# Side-chain swaps in a minibinder for a bacterial guanylate kinase-like protein

The target is a bacterial guanylate kinase-like domain-containing protein.

Target sequence: MGTSQPPSRKLLVLVGPPGVGKKFCTLRLNGNHPMDIEILKTITTQPQRQIFDSLFYHTVSRETFQQRVAGGHLLEHDEFAGHWYGIERADAEALLKQKHGVVSATPQGAEALRQSGISTIIAYLTPASQSLIESNLRKKNEDPERLAMLRQAQMRFDRLPESAYDIAIYVKSPEAAEKELEERLRDYMELH

Starting binder: SEAEKLLKEIKENLKEIEKLVENPDEDEFKMQISFAEALYKENSIEGLKKQKKNTEELIKKAKQ

Here is the predicted structure of the unmutated complex.
């Protein structure tokens, strides 16, 4: 009997285009406040590209992903740039019994989380310049088709209405954005 | 100091991970080292402990 009670802990949902600094903010928040904030891993059908991706994702087959959707196990799921991403209800509930959480989502995924009964804080990270995004995307030696999908998908994050988020941060650098995010988060949670 | 010990252990873990993975991405490893050094500079003992645990889990994952 835990899901209907007001939670003392919150899920921070980072919404922003690829390359804006979501992974940096996630790692730094967890590292600066390891007793308060834990990374909520998502399941994905994207093949693991690097060992460090496992800090953020559990890779599953498309068949397994479909089974999780059909069984009603995911709080939200969405397709992004040709791959599926989703959040296990059980993982979120277990994490929030211990700590606040941090996770990335699409705008649609963030809204689904807000409507799920999980106490959420949605932080909208938007780049102060396109050169920041372009530089970060170019560092990956992705095939041209994948890069085109990522660039097209970034438009999903353009000009979200104010009703879609609680915090907006214009990212000039990942370091400055994370510092501002921590300052703003103190209005919503205690950070030691 | 405890922070120096933890930072050293994290760096040793990252070197082990680098030996275990196929085609290691130099930039990702540099970022992880820089992250640990930032925690050390801030004297974040609990952050360093968490990062040590993270890198230990990554070693286990890399051995699969």
């Amino acid at each position: 009997m835990g899901t209907s009670q007001p939670p003392s802990r919150k899920l921070l949902v980072l919404v922003g285009p690829p390359g804006v600094g979501k992974k940096f903010c996630t790692l730094r928040l967890n590292g600066n406040h390891p007793m308060d904030i834990e990374i909520l891993k998502t399941i994905t059908t994207q093949p693991q590209r690097q060992i460090f991706d496992s800090l953020f994702y559990h890779t599953v087959s498309r068949e397994t992903f479909q089974q999780r959707v059909a069984g009603g196990h995911l709080l939200e799921h969405d397709e992004f740039a040709g791959h599926w991403y989703g959040i296990e209800r059980a993982d979120a509930e277990a994490l929030l019994k211990q700590k606040h959480g941090v996770v990335s989502a699409t705008p649609q995924g963030a809204e689904a989380l807000r409507q799920s009964g999980i106490s959420t804080i949605i932080a909208y990270l938007t780049p102060a310049s396109q050169s920041l995004i372009e530089s970060n995307l170019r560092k990956k030696n992705e095939d041209p088709e994948r890069l085109a999908m990522l660039r097209q998908a970034q438009m999903r994050f353009d000009r979200l209405p104010e009703s879609a988020y609680d915090i907006a941060i214009y990212v000039k650098s990942p370091e400055a954005a994370e510092k501002e995010l921590e300052e703003r988060l103190r209005d919503y949670m205690e950070l030691h | 100091s405890e922070a120096e010990k933890l930072l050293k252990e994290i760096k040793e873990n990252l070197k082990e991970i680098e030996k275990l993975v196929e085609n290691p991405d130099e930039d990702e490893f540099k970022m992880q080292i820089s992250f640990a050094e930032a925690l050390y500079k801030e004297n974040s003992i609990e952050g360093l402990k968490k990062q040590k645990k993270n890198t230990e889990e990554l070693i286990k994952k890399a051995k699969q």

All structures here are computed, and the effect of each swap is inferred from those predictions rather than measured.

## Helices 2 and 3

**Problem.** What happens when the starting binder receives Q32R in helix 2 and A62V in helix 3?

Solution. Predicted binding is about the same, so the starting design remains the running best. Arginine keeps glutamine's contact with target F52 and also reaches L27, while valine rests against target I51, which alanine only grazed. Contacts lost elsewhere, including binder K61 with target I51, may offset these gains.

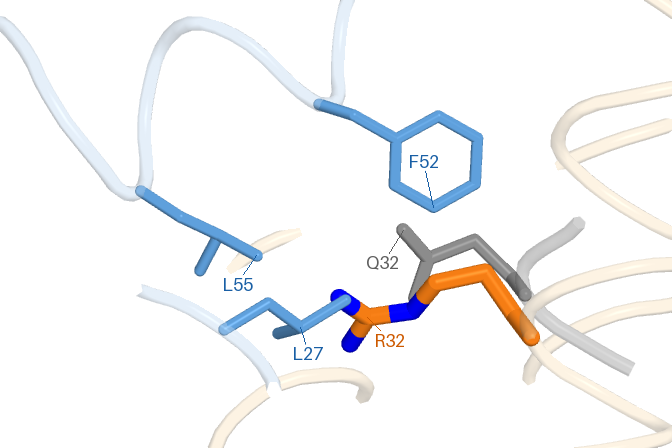
Q32R beside target L27, F52 and L55, with the old side chain in gray, the new one in orange and target residues in blue. Each close-up shows one of several predicted models, with close polar atoms joined by dashes; the text goes by what most predictions agree on, which may be fewer bonds.

Problem. How does K61P in helix 3 affect the complex?

Solution. The swap is predicted to destabilize it and is dropped. Lysine lies against target I51 and S54, whereas proline touches only I51. Proline also lacks the backbone NH that a helix uses for hydrogen bonding, so it may distort helix 3.

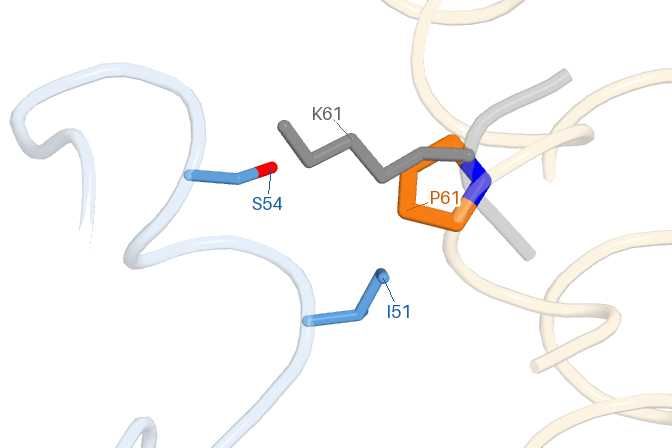
K61P with target I51 and S54.

Problem. What does G47F in helix 3 do?

Solution. Predicted binding is far weaker, and the running best stands. Glycine sits just within reach of target G31 and P34. With phenylalanine there, the binder has no reliable modelled placement. The likely reason is that the two proteins approach too closely here to admit a ring.

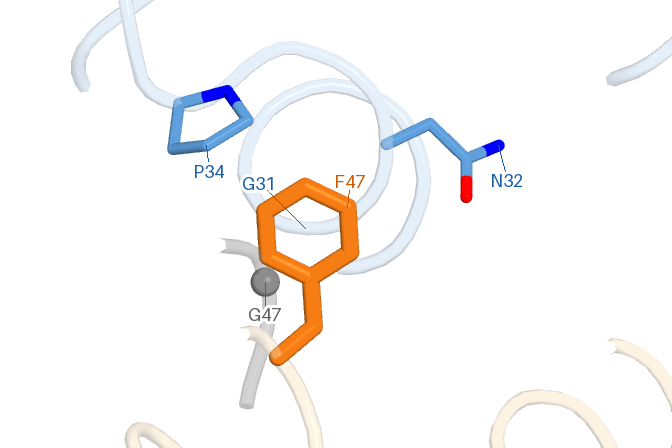
G47F near target G31, N32 and P34.

## Helix 1, the following loop and helix 3

Problem. How does a mutant with L14E in helix 1 and V21T in the loop fare?

Solution. The pair is expected to hurt and is not kept. Leucine packs against target F52, but glutamate finds no lasting partner. Valine contacts target I51, which threonine merely brushes. Both swaps put polar groups at a hydrophobic patch, and either could be responsible. A new salt bridge from binder E57 to target K41 does not appear to compensate.

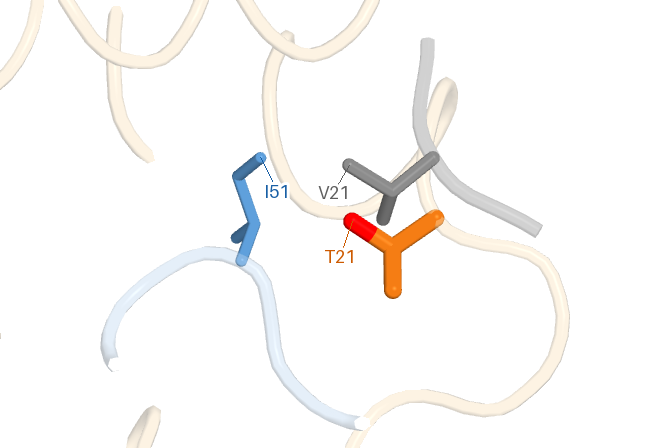
V21T next to target I51.

Problem. What follows from reversing a charge in helix 3 with K61E?

Solution. Predicted binding is essentially unchanged, and K61 stays. Glutamate touches target I51 and S54 just as lysine does. Together with the proline result, this suggests that a helix-compatible side chain with some reach matters more here than the sign of its charge.

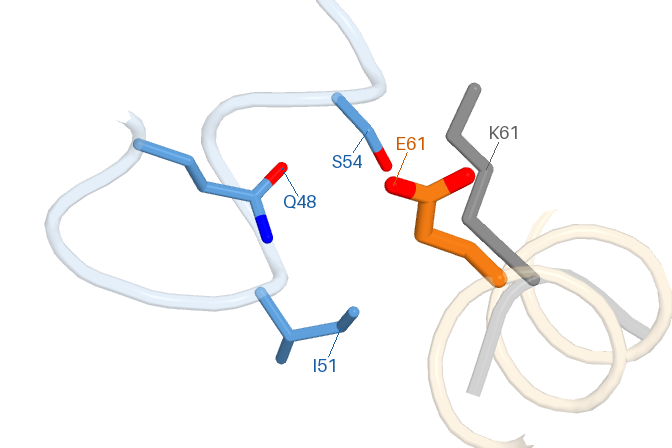
K61E with target Q48, I51 and S54.

Problem. What is the effect of combining G47Y and K50N in helix 3?

Solution. This mutant is predicted to destabilize the complex greatly and is discarded. It cannot be placed on the target with confidence. Tyrosine probably crowds target G31 and P34, as phenylalanine seemed to, and asparagine lacks the charge for lysine's salt bridge to target E38. The cost of K50N alone is unknown.

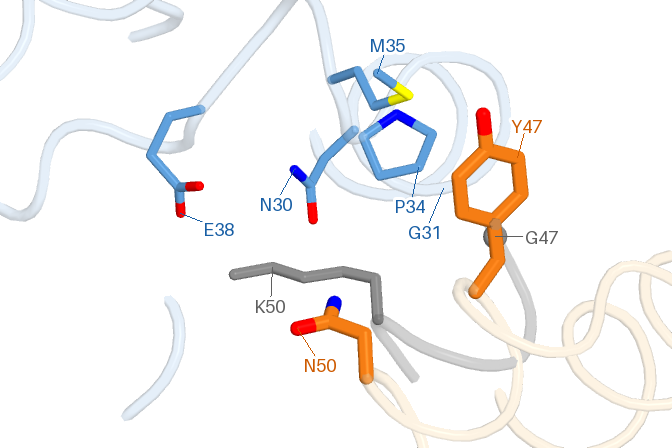
G47Y and K50N near target G31, P34, M35 and E38.

## The target-facing sides of helices 2 and 3

Problem. How do E28S and F35I in helix 2 change the interaction?

Solution. They are predicted to strengthen binding, and this mutant becomes the running best. Serine gives up glutamate's salt bridge to target K140, but hydrogen-bonds to Q50 and stays against F52. Isoleucine keeps phenylalanine's contacts with target L27 and R28, exchanging G31 for F24.

Binder M31 now also meets target F24, and binder E42 forms a salt bridge with target R28. The smaller side chains may let helix 2 settle more snugly, though neither swap can be credited alone.

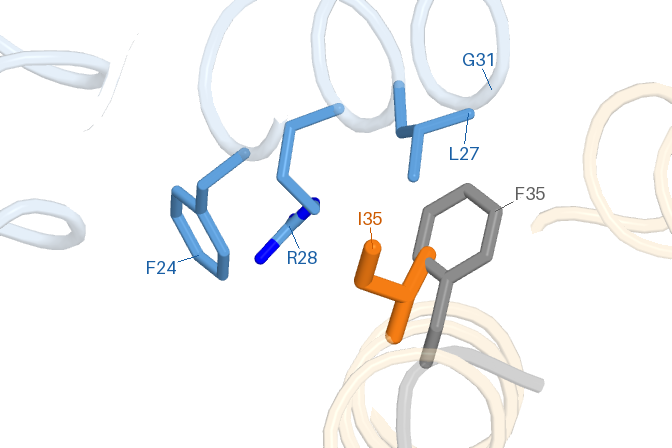
F35I among target F24, L27, R28 and G31.

Problem. What does N54H in helix 3 do to this new running best?

Solution. The swap is predicted to stabilize the complex and is carried forward. Histidine preserves asparagine's contact with target L55 and adds a hydrogen bond to target N30. Its ring offers both a packing surface and polar nitrogens, which plausibly suits these mixed surroundings. The gain comes even though binder K50 now lies near target K99, another positive charge.

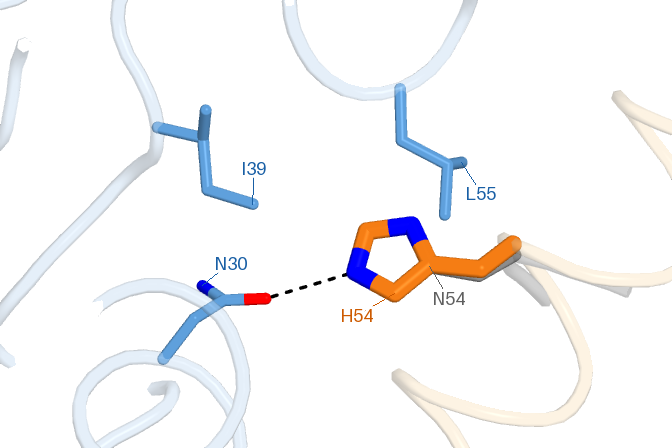
N54H with target N30, I39 and L55.

## The loop and the helices beyond it

Problem. How does the binder respond to D25G in the loop plus G47S in helix 3?

Solution. Predicted binding is much weaker, so neither swap is kept. No dependable binding position emerges. Glycine removes the aspartate side chain that lay against target Q50 and may loosen the loop. Even serine might be too large beside target G31 and P34, but the two effects cannot be separated.

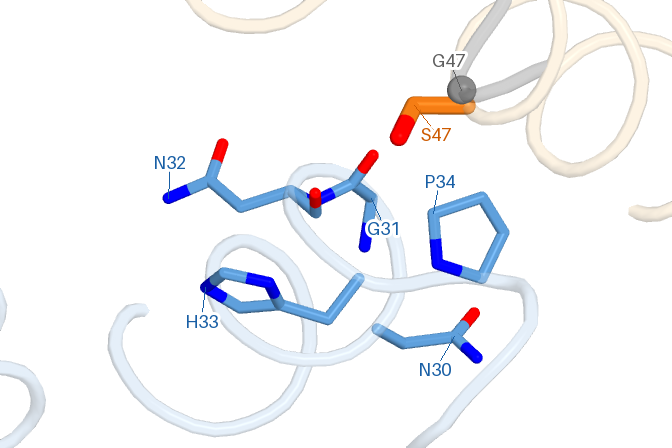
G47S near target G31, N32 and P34, with the mutant laid onto the earlier design's pose.

Problem. What about E22P, also in the loop?

Solution. It is expected neither to help nor to hurt, and the running best is unchanged. Neither glutamate nor proline holds a steady contact with the target. Proline is probably easier to accommodate in this loop than in the helix at position 61.

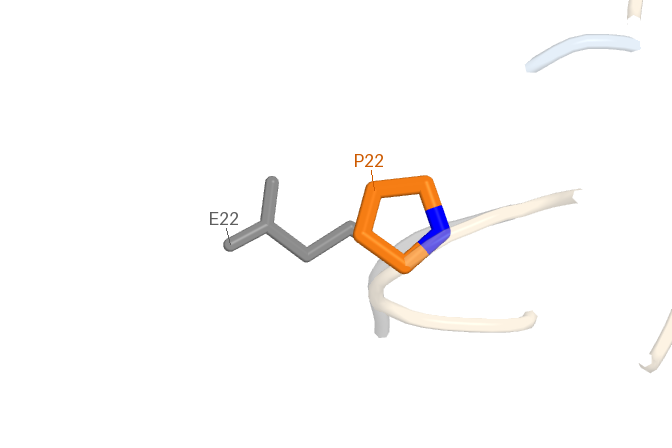
E22P, with no target residue close enough to be drawn.

Problem. What results from L39Y in helix 2 together with G47D in helix 3?

Solution. The pair is predicted to weaken binding sharply and is set aside. Leucine rested on target G31; tyrosine instead meets P34 and M35 and hydrogen-bonds to K99. Aspartate forms a salt bridge with target K99 but also approaches the negatively charged E38.

The binder shifts, losing the hydrogen bond from its S28 to target Q50, and its M31 and I35 both leave target F24. The new polar contacts seem a poor exchange for the earlier fit.

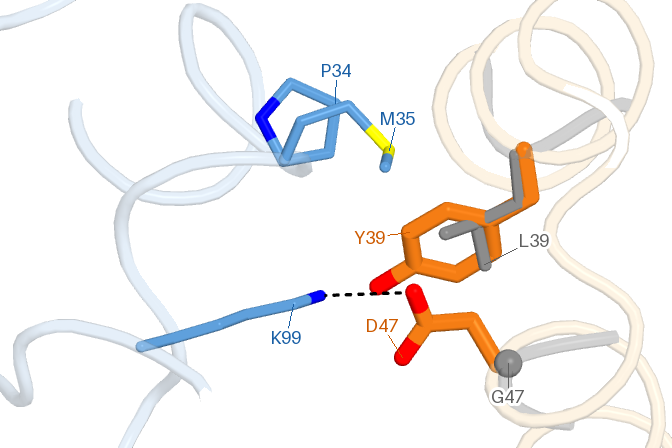
L39Y and G47D with target P34, M35 and K99, with the old binder laid onto the new pose.

## Helix 2 and its neighbors

Problem. How does a mutant carrying I35L and E42H in helix 2 compare?

Solution. Its predicted binding is weaker, so I35 and E42 stay. Isoleucine packs against target F24, L27 and R28, while leucine only skims L27, N30 and G31. Histidine loses glutamate's salt bridge to target R28, instead touching N32 and P34 and hydrogen-bonding to the N32 backbone. The binder moves, and its S28 loses the hydrogen bond to target Q50. Altered branching, lost charge or both could be the cause.

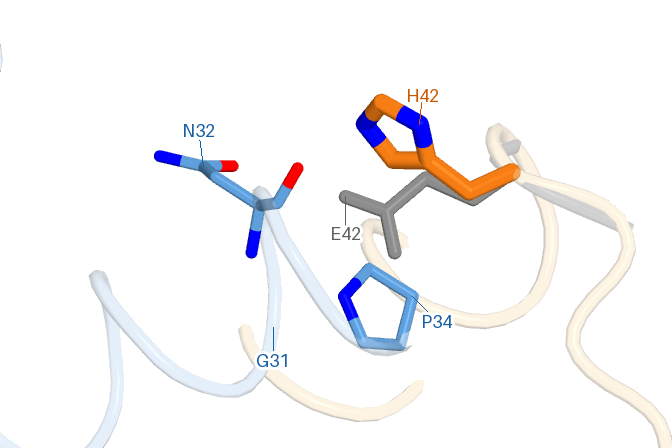
E42H near target G31, N32 and P34, with the old binder laid onto the new pose.

Problem. What do D25W in the loop and S28L in helix 2 do together?

Solution. They are expected to hurt badly and are dropped. The binder's position becomes uncertain. Aspartate and serine both contacted target Q50, with serine also touching F52. Larger hydrophobic replacements may crowd this spot, and leucine cannot supply serine's side-chain hydrogen bond.

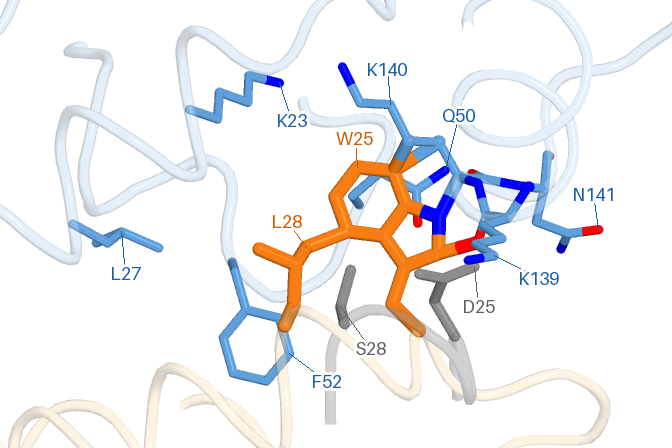
D25W and S28L near target Q50, F52, K139 and K140.

Problem. What is the effect of D27E in helix 2?

Solution. Predicted binding holds about level, and D27 stays. Aspartate grazes target K140, while the longer glutamate rests against K139. The swap preserves the negative charge beside these lysines, which may explain why it matters so little.

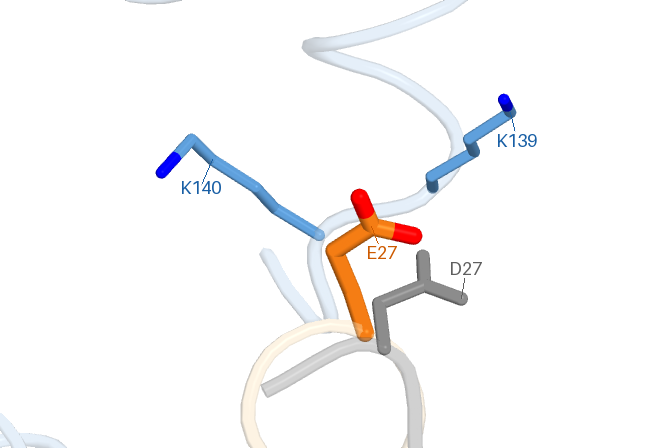
D27E with target K139 and K140.

Problem. How do Q32M in helix 2 and Q51I in helix 3 affect the complex?

Solution. They are predicted to stabilize it, making this mutant the running best. Methionine lies against target F52, as glutamine did, and position 51 still only brushes target L27, so their contacts alone do not explain the gain. Replacing polar amides may suit these hydrophobic neighbors. Binder M31 also gains contact with target K23 and L27. The contribution of each swap is unresolved.

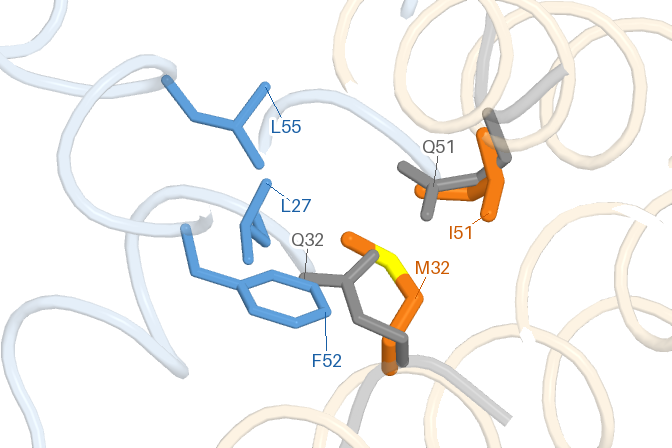
Q32M and Q51I with target L27, F52 and L55.

Problem. What happens with S28G and I35Y in helix 2?

Solution. The pair is predicted to weaken binding and is not adopted. Glycine loses serine's hydrogen bond to target Q50 and scarcely reaches F52. Tyrosine keeps target L27 but leaves F24 and R28 for G31 and N30, hydrogen-bonding to the latter. The binder shifts, and its E42 loses the salt bridge to target R28. The ring may displace helix 2, or the missing serine may release it.

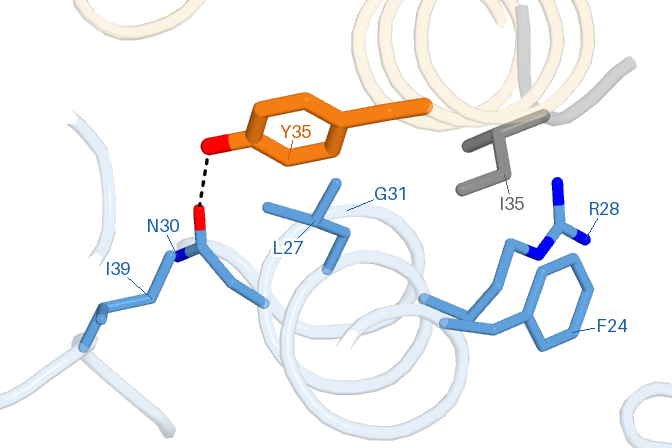
I35Y among target F24, L27, R28, N30 and G31.

## The whole interface

The best design overall carries E28S, Q32M, F35I, Q51I and N54H. Its predicted binding is far stronger than that of the starting binder, and its interface is modelled with confidence.

Final binder: SEAEKLLKEIKENLKEIEKLVENPDEDSFKMMISIAEALYKENSIEGLKKIKKHTEELIKKAKQ

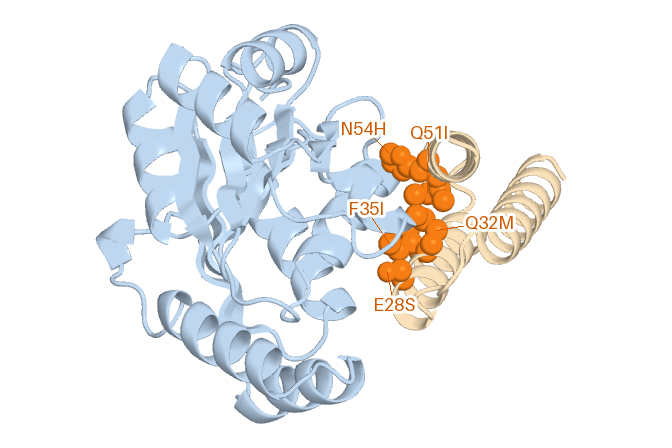
The final complex, with the target in pale blue, the binder in pale orange and side chains that differ from the start as orange spheres.

The predictions favor hydrophobic cover for two target patches. Binder L14, V21, F29, M32, L58 and A62 gather on the patch formed by target I51, F52 and L55. Binder M31 and I35 cover target F24 and L27. Isoleucine at binder position 51 lies at the edge of this second patch and is favored in combination with M32.

Around these patches, the predictions favor well-placed polar groups: a small serine at binder position 28 for target Q50, and histidine at 54 for target N30, the only gain traced to a single swap. Binder D25, E42 and K50 supply complementary charges for target K140, R28 and E38, respectively. Binder positions 22, 27 and 61 tolerate at least some change.

Glycine is the favored choice at binder position 47, since every mutant that replaces it has far weaker predicted binding, though only phenylalanine is tried alone. The predictions also argue against proline at 61. Paired swaps suggest, less firmly, avoiding polar residues at 14 and 21, bulk at 25 and 28, and leucine or tyrosine at 35. New hydrogen bonds and salt bridges are not expected to help when they come at the cost of the fit over target F24 and Q50.